Designing a nanobody against the GlcA/glcB antiterminator PRD domain

The target is the PRD domain of the GlcA/glcB genes antiterminator from Staphylococcus carnosus.

Target sequence: EVRLTNEIINKSILIMEHDLKYKIDTNSIQYQRFIRHIQFLIRRLQKGEIIQVNDEFGNMLKAHYPLCYNIAVKIIKMMQQHLDVEVYEAELIYLTLHINHFTQQNEKN

Starting nanobody, numbered sequentially along the chain: QVQLVESGGGLVQAGGSLRLSCAASGFTDSIYIMGWYRQAPGKQRELVAAILKGGEIGYADFVKGRFTISRGNAKNTVYLQMNSLSVEDTAVYYCATLSRDPERDALKDYWGQGTQVTVSS

Folding the sequences together gives this model.
Amino acid sequence: EVRLTNEIINKSILIMEHDLKYKIDTNSIQYQRFIRHIQFLIRRLQKGEIIQVNDEFGNMLKAHYPLCYNIAVKIIKMMQQHLDVEVYEAELIYLTLHINHFTQQNEKN
Amino acid sequence: QVQLVESGGGLVQAGGSLRLSCAASGFTDSIYIMGWYRQAPGKQRELVAAILKGGEIGYADFVKGRFTISRGNAKNTVYLQMNSLSVEDTAVYYCATLSRDPERDALKDYWGQGTQVTVSS
Repeated sequence: EVRLTNEIINKSILIMEHDLKYKIDTNSIQYQRFIRHIQFLIRRLQKGEIIQVNDEFGNMLKAHYPLCYNIAVKIIKMMQQHLDVEVYEAELIYLTLHINHFTQQNEKN
Repeated sequence: QVQLVESGGGLVQAGGSLRLSCAASGFTDSIYIMGWYRQAPGKQRELVAAILKGGEIGYADFVKGRFTISRGNAKNTVYLQMNSLSVEDTAVYYCATLSRDPERDALKDYWGQGTQVTVSS
């Protein structure tokens, strides 16, 4: 359980670093929030809890943040290989927002 | 407690204008999207316009320059300026948001009660 969660987190970070083309600061507040979100997400998926939101709002976010959405899809596909669960669009959209927050905060110098 | 309050609906003649307002309160986290939907009798609810937290705006194809969504000076307030109204715009208009549910750390959409817009010919 803890080992599986850590493996998912580590693979998620590698996917993000590869596609965003920079190293993620594991001491940042954004990292802590992302890790917490992944933990909540894994628990929801294992319990079979379904989150649904309005399709059209989701489509707007997907269209506006296509790189972050594509990264979210890769992370979700990796999670599904480990957990054998169904994942609905609302989880992809929220993960997209988490990834986007990284790009906004980590680019500040 | 989370609350979305719409105002500005009513009866207007074709070609006229109305301005809808929505104020959101009780949100502890940022609202990622805020916008307007409508539902005419016998039809499915459909997006009209929305504005993202970053300021980006989207409109449904049927709006095409007639409606304008904007933010108010007050926190979490949006307006929908509706010009060149036609009978086809008659519907209940709902304010809606997409925000974080802190209990589950998940997205949740929130809806107002709706405000009636009736366009007479």

All structures and binding outcomes here are a prediction model's best guesses, not measurements.

Q: Is p.Tyr32Asp, in CDR1, predicted to make the binder less effective?

A: Yes, far less. Tyrosine rests against target Tyr94 and Leu97, whereas aspartate reaches only Leu97. A short, charged side chain probably suits this hydrophobic patch poorly.

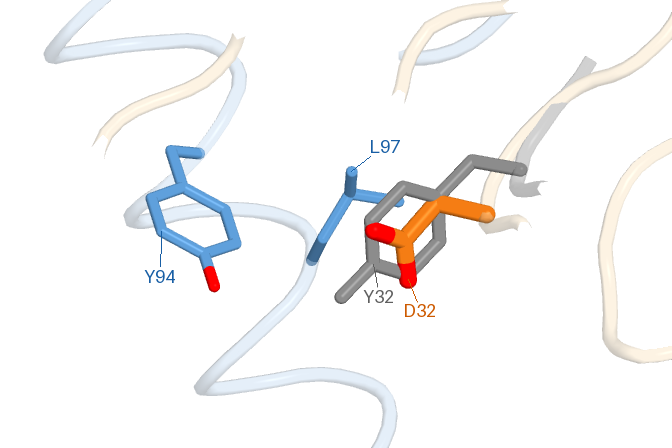
The p.Tyr32Asp replacement beside target Tyr94 and Leu97, with the old side chain gray, the new one orange and target residues blue. Only one of the repeated predictions is pictured each time, with dashes for its possible hydrogen bonds; the text follows the consensus of the predictions, so the two can differ.

Q: How does p.Tyr32Leu change predicted affinity?

A: It lowers it. Leucine also keeps target Leu97 and loses Tyr94, while binder Tyr37 loses its hydrogen bond to target Asn54. Staying hydrophobic may be why it costs less than aspartate. The starting design remains the parent sequence.

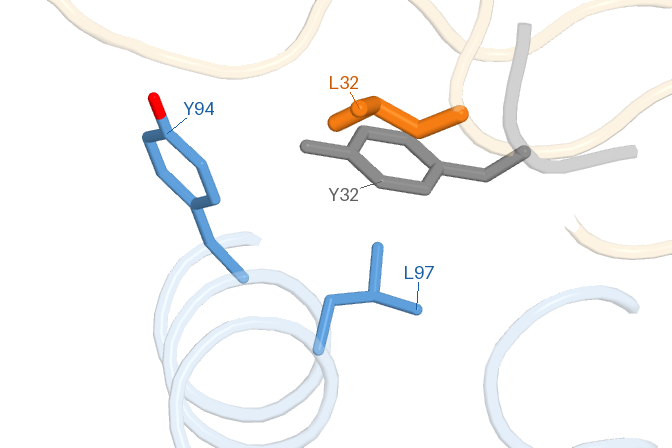
The p.Tyr32Leu replacement beside target Tyr94 and Leu97.

Q: True or false: p.Thr28Ile + p.Arg100Glu + p.Asp109Glu and the parent sequence are predicted to bind about equally?

A: True, so the parent sequence stays. CDR1 position 28 makes no lasting contact either way. In CDR3, Glu100 adds a hydrogen bond to target Tyr94 and Glu109 adds one to target Asn54. Lost packing elsewhere, including binder Ala50 against target Phe57, may offset them.

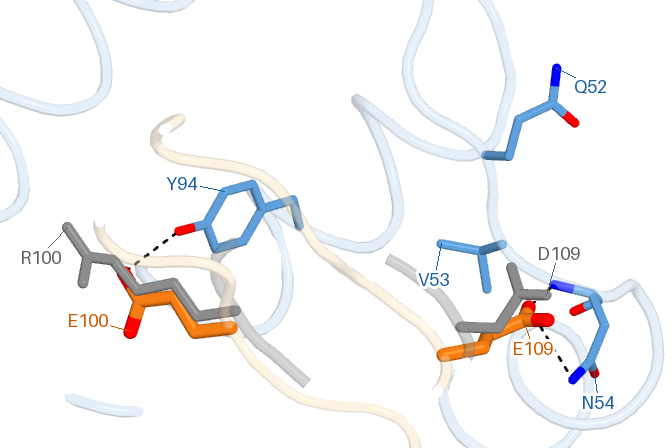
The p.Arg100Glu + p.Asp109Glu replacements with target Val53, Asn54 and Tyr94.

Q: Would skipping p.Arg104His, in CDR3, mean missing a better binder?

A: No, predicted binding declines sharply. Arginine forms a salt bridge with target Glu49, touches Ile51 and hydrogen-bonds through the backbone to Arg44. Histidine makes no lasting contact, and binder Leu52 also loses packing, so the cost may reflect wider rearrangement more than the missing salt bridge.

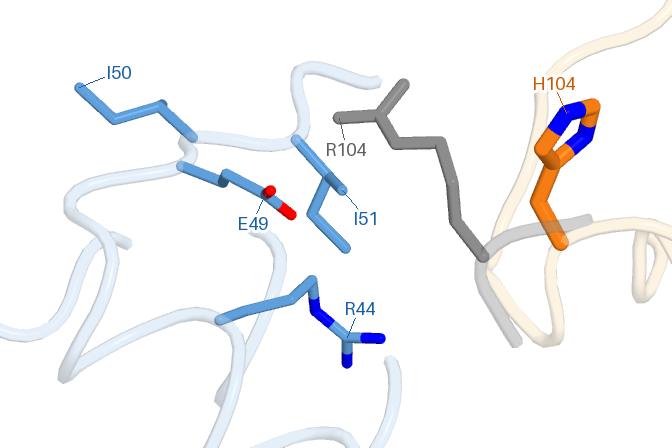
The p.Arg104His replacement with target Arg44, Glu49 and Ile51.

Q: Does the p.Ile57Thr + p.Arg100Glu + p.Pro102Glu design hold the target as well as the parent sequence?

A: Yes, about as well in the prediction, and it is not adopted. CDR2 position 57 gives up a faint contact with target Met60. In CDR3, Glu100 hydrogen-bonds to target Tyr94 and Glu102 gains a backbone hydrogen bond to target Arg36, but binder Tyr32 and Leu52 each lose some packing.

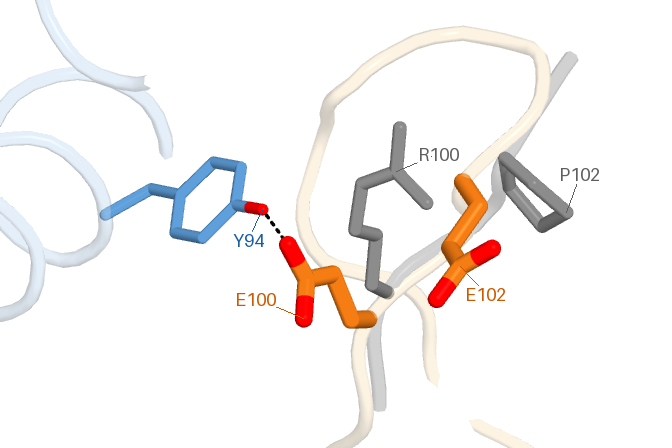
The p.Arg100Glu + p.Pro102Glu replacements with target Tyr94.

Q: Does p.Arg100Glu + p.Arg104Glu + p.Asp109Glu, all in CDR3, make the binder less effective?

A: No, it is predicted to be slightly more effective and becomes the parent sequence. Glu100 and Glu109 add hydrogen bonds to target Tyr94 and Asn54, respectively. Glu104 loses the bridge to target Glu49 and only grazes Phe40 and Arg44, while binder Asp105 gains a salt bridge to that arginine. A more acidic loop may suit the target's nearby arginines, though no single replacement can take the credit.

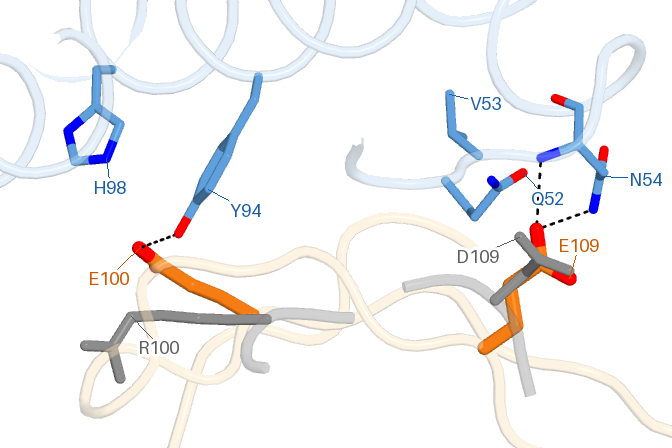
The p.Arg100Glu + p.Asp109Glu replacements with target Asn54, Tyr94 and His98.

Q: How does p.Ala106Thr, in CDR3, change predicted affinity?

A: It raises it, and the replacement is kept. Alanine makes a backbone hydrogen bond to target Tyr94, whereas threonine merely brushes Tyr94 and Ile51. Binder Ala96 gains contact with target Phe57, but the local contacts do not explain the improvement.

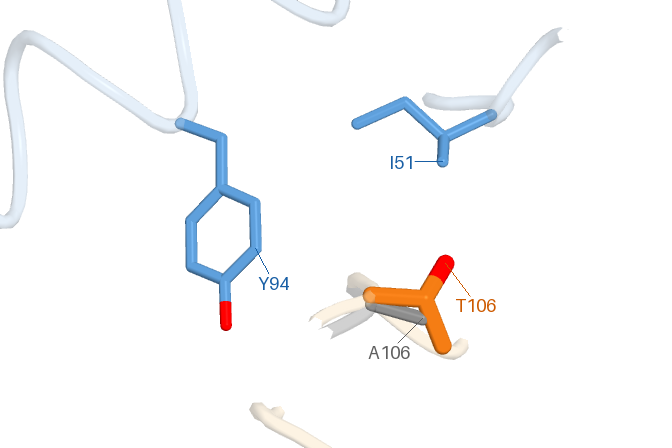
The p.Ala106Thr replacement beside target Ile51 and Tyr94.

Q: True or false: p.Ser30Asn + p.Glu100Arg + p.Thr106Pro leaves predicted binding about the same?

A: False; it is far worse. Asn30 in CDR1 newly grazes target His101. Arg100 loses the hydrogen bond to target Tyr94 and brings positive charge near target Arg36, while Pro106, like threonine, touches only lightly. Repulsion or a stiffer loop could be responsible, but this design cannot separate them.

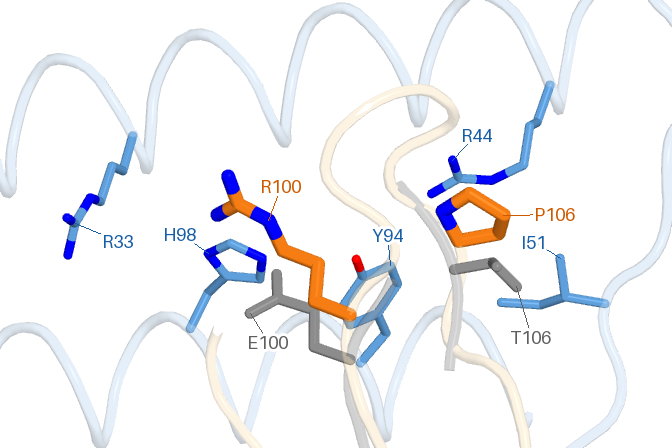
The p.Glu100Arg + p.Thr106Pro replacements with target Arg33, Arg44, Ile51, Tyr94 and His98.

Q: Would leaving out p.Ala50Ile, in CDR2, mean missing a better binder?

A: No, modelled binding falls steeply. Both side chains touch target Met60, but binder Tyr37 loses its hydrogen bond to target Asn54, and binder Ala96 leaves target Phe57. The extra bulk may disturb a close fit.

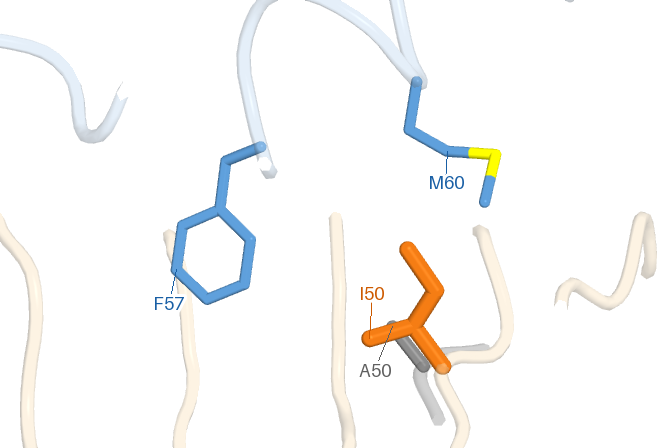
The p.Ala50Ile replacement beside target Phe57 and Met60.

Q: With p.Thr97Leu in CDR3, does the binder hold on as well as before?

A: No, it is predicted to hold less well. Either residue only skims target Phe57, yet the binder shifts. Its Ile31 moves onto target Leu97 as its Tyr32 leaves, suggesting that position 97 influences how the binder sits.

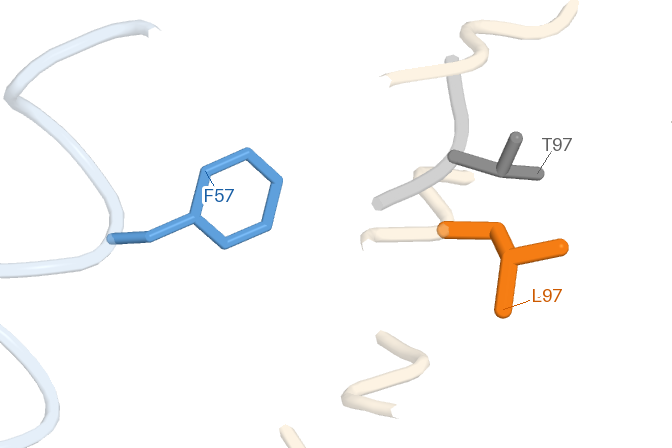
The p.Thr97Leu replacement beside target Phe57.

Q: Is p.Ala96Ile + p.Leu98Val + p.Leu107Asp, all in CDR3, expected to make the binder less effective?

A: Yes, far less. The binder repositions: residue 96 leaves target Phe57, and residue 98 trades target Val53 and Phe57 for Tyr94. Asp107 swaps packing against target Tyr94 and Leu97 for hydrogen bonds to His37 and His98. Lost hydrophobic contact is a likely cause, though no one replacement can be blamed.

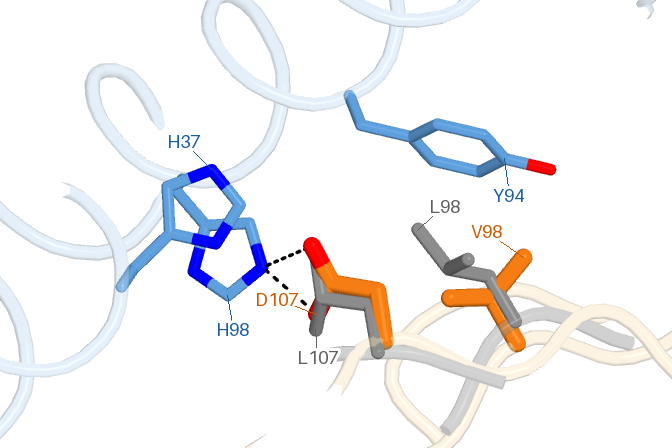
The p.Leu98Val + p.Leu107Asp replacements with target His37, Tyr94 and His98, with the parent binder overlaid on the new pose.

Q: How does p.Leu98Trp change predicted affinity?

A: It lowers it greatly. Leucine nestles against target Val53 and Phe57. With tryptophan, the binder cannot be placed reliably, so its contacts are unknown. The large ring may simply not fit.

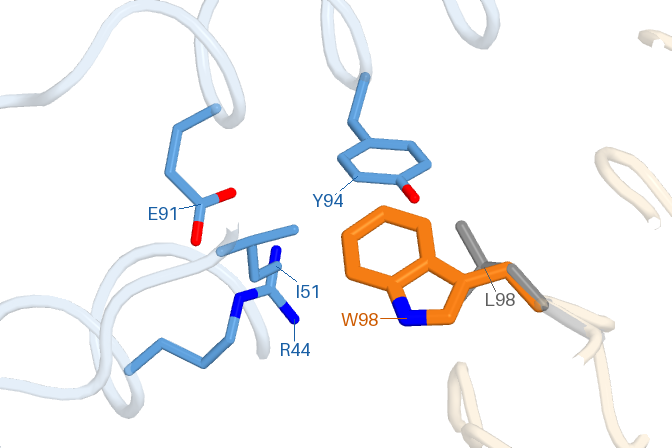
The p.Leu98Trp replacement with target Arg44, Ile51, Glu91 and Tyr94, with the parent binder overlaid on the new pose.

Q: True or false: p.Pro102Glu alone and the parent sequence are predicted to bind about equally?

A: False; the design is predicted to bind better and becomes the parent sequence. Glutamate keeps the backbone hydrogen bond to target Arg36 and adds a salt bridge to Arg33, while binder Leu107 gains target Val53. The bridge need not be the cause, since removing proline may itself let CDR3 settle. Context seems to matter too, as the earlier combination containing this replacement brings no gain.

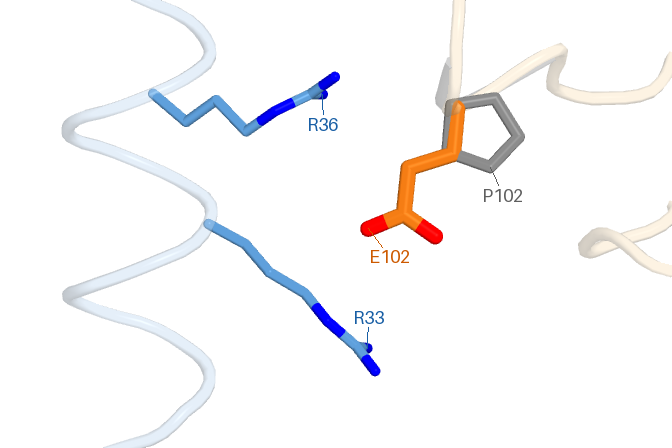
The p.Pro102Glu replacement beside target Arg33 and Arg36.

Q: Would passing over p.Glu102Leu mean missing a better binder?

A: No, predicted binding is about the same, and Glu102 stays. Leucine loses the salt bridge to target Arg33 but keeps the backbone bond to Arg36. This suggests that being free of proline matters more here than charge.

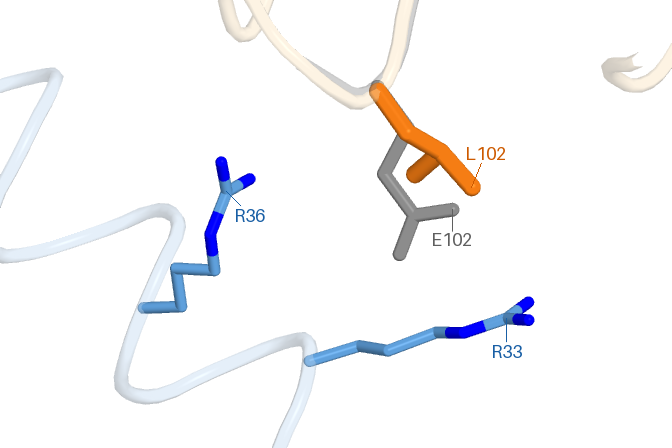
The p.Glu102Leu replacement beside target Arg33 and Arg36.

Q: Does the p.Leu98Thr design hold the target as well as before?

A: No, its predicted hold is much weaker. Threonine keeps target Phe57 but loses Val53, and binder Ile33 and Leu52 both leave target Leu61. Since smaller and larger residues both fare badly, this site probably favors leucine's size and hydrophobic shape.

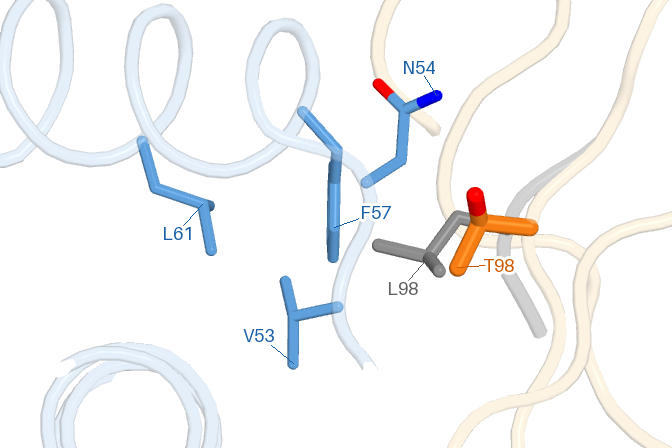
The p.Leu98Thr replacement with target Val53, Asn54, Phe57 and Leu61.

Q: Does p.Thr28Ile + p.Tyr32Leu + p.Ile57Thr make the binder less effective?

A: No, it is predicted to be about equally effective, and the parent sequence stays. Binder positions 28 and 57 still contribute little or no contact, and Leu32 meets target Leu97 more lightly than tyrosine does. The contacts do not explain why p.Tyr32Leu is tolerated here but costly alone in the starting design.

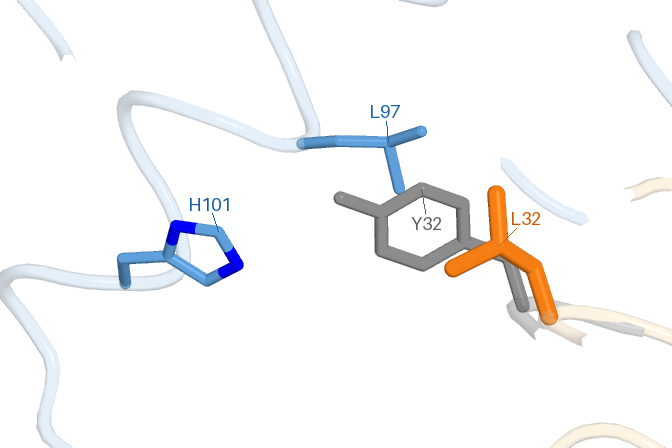
The p.Tyr32Leu replacement beside target Leu97 and His101.

The best design carries p.Arg100Glu + p.Pro102Glu + p.Arg104Glu + p.Ala106Thr + p.Asp109Glu. It is predicted to bind far better than the starting nanobody, with a confidently modelled interface.

Final sequence: QVQLVESGGGLVQAGGSLRLSCAASGFTDSIYIMGWYRQAPGKQRELVAAILKGGEIGYADFVKGRFTISRGNAKNTVYLQMNSLSVEDTAVYYCATLSEDEEEDTLKEYWGQGTQVTVSS

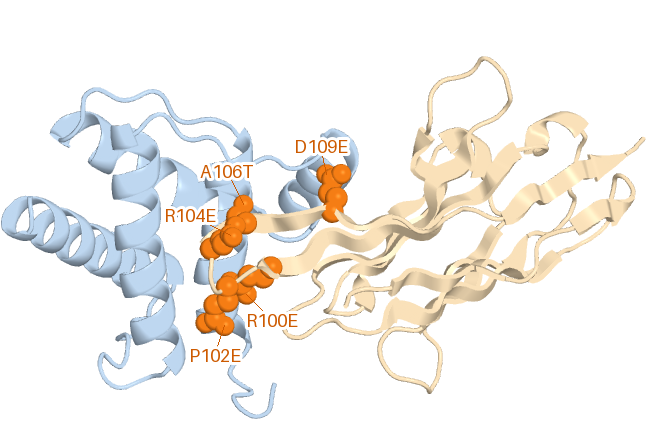
The whole final complex, with the target pale blue, the binder pale orange and side chains that differ from the start as orange spheres.

The predictions favor a closely fitted hydrophobic center. Binder Ile33, Tyr37, Ala50, Leu52, Ala96 and Leu98 cover target Val53, Phe57, Met60 and Leu61, with leucine preferred at 98 and a small side chain at 50. Binder Tyr32 and Leu107 cover target Leu97 and are best kept hydrophobic.

Around that center, they favor an acidic CDR3. Binder Glu100 hydrogen-bonds to target Tyr94, binder Asp105 engages target His37, Arg44 and Tyr94, and binder Glu109 bonds to target Asn54, although none of these is tested alone. Single replacements support threonine at binder position 106, and glutamate or leucine in place of proline at 102.

In the binder, the predictions argue against aspartate at 32, added bulk at 50 or 97, resizing Leu98 and histidine at 104. Arginine at 100, proline at 106 and aspartate at 107 also look unfavorable, but only on the evidence of combined replacements.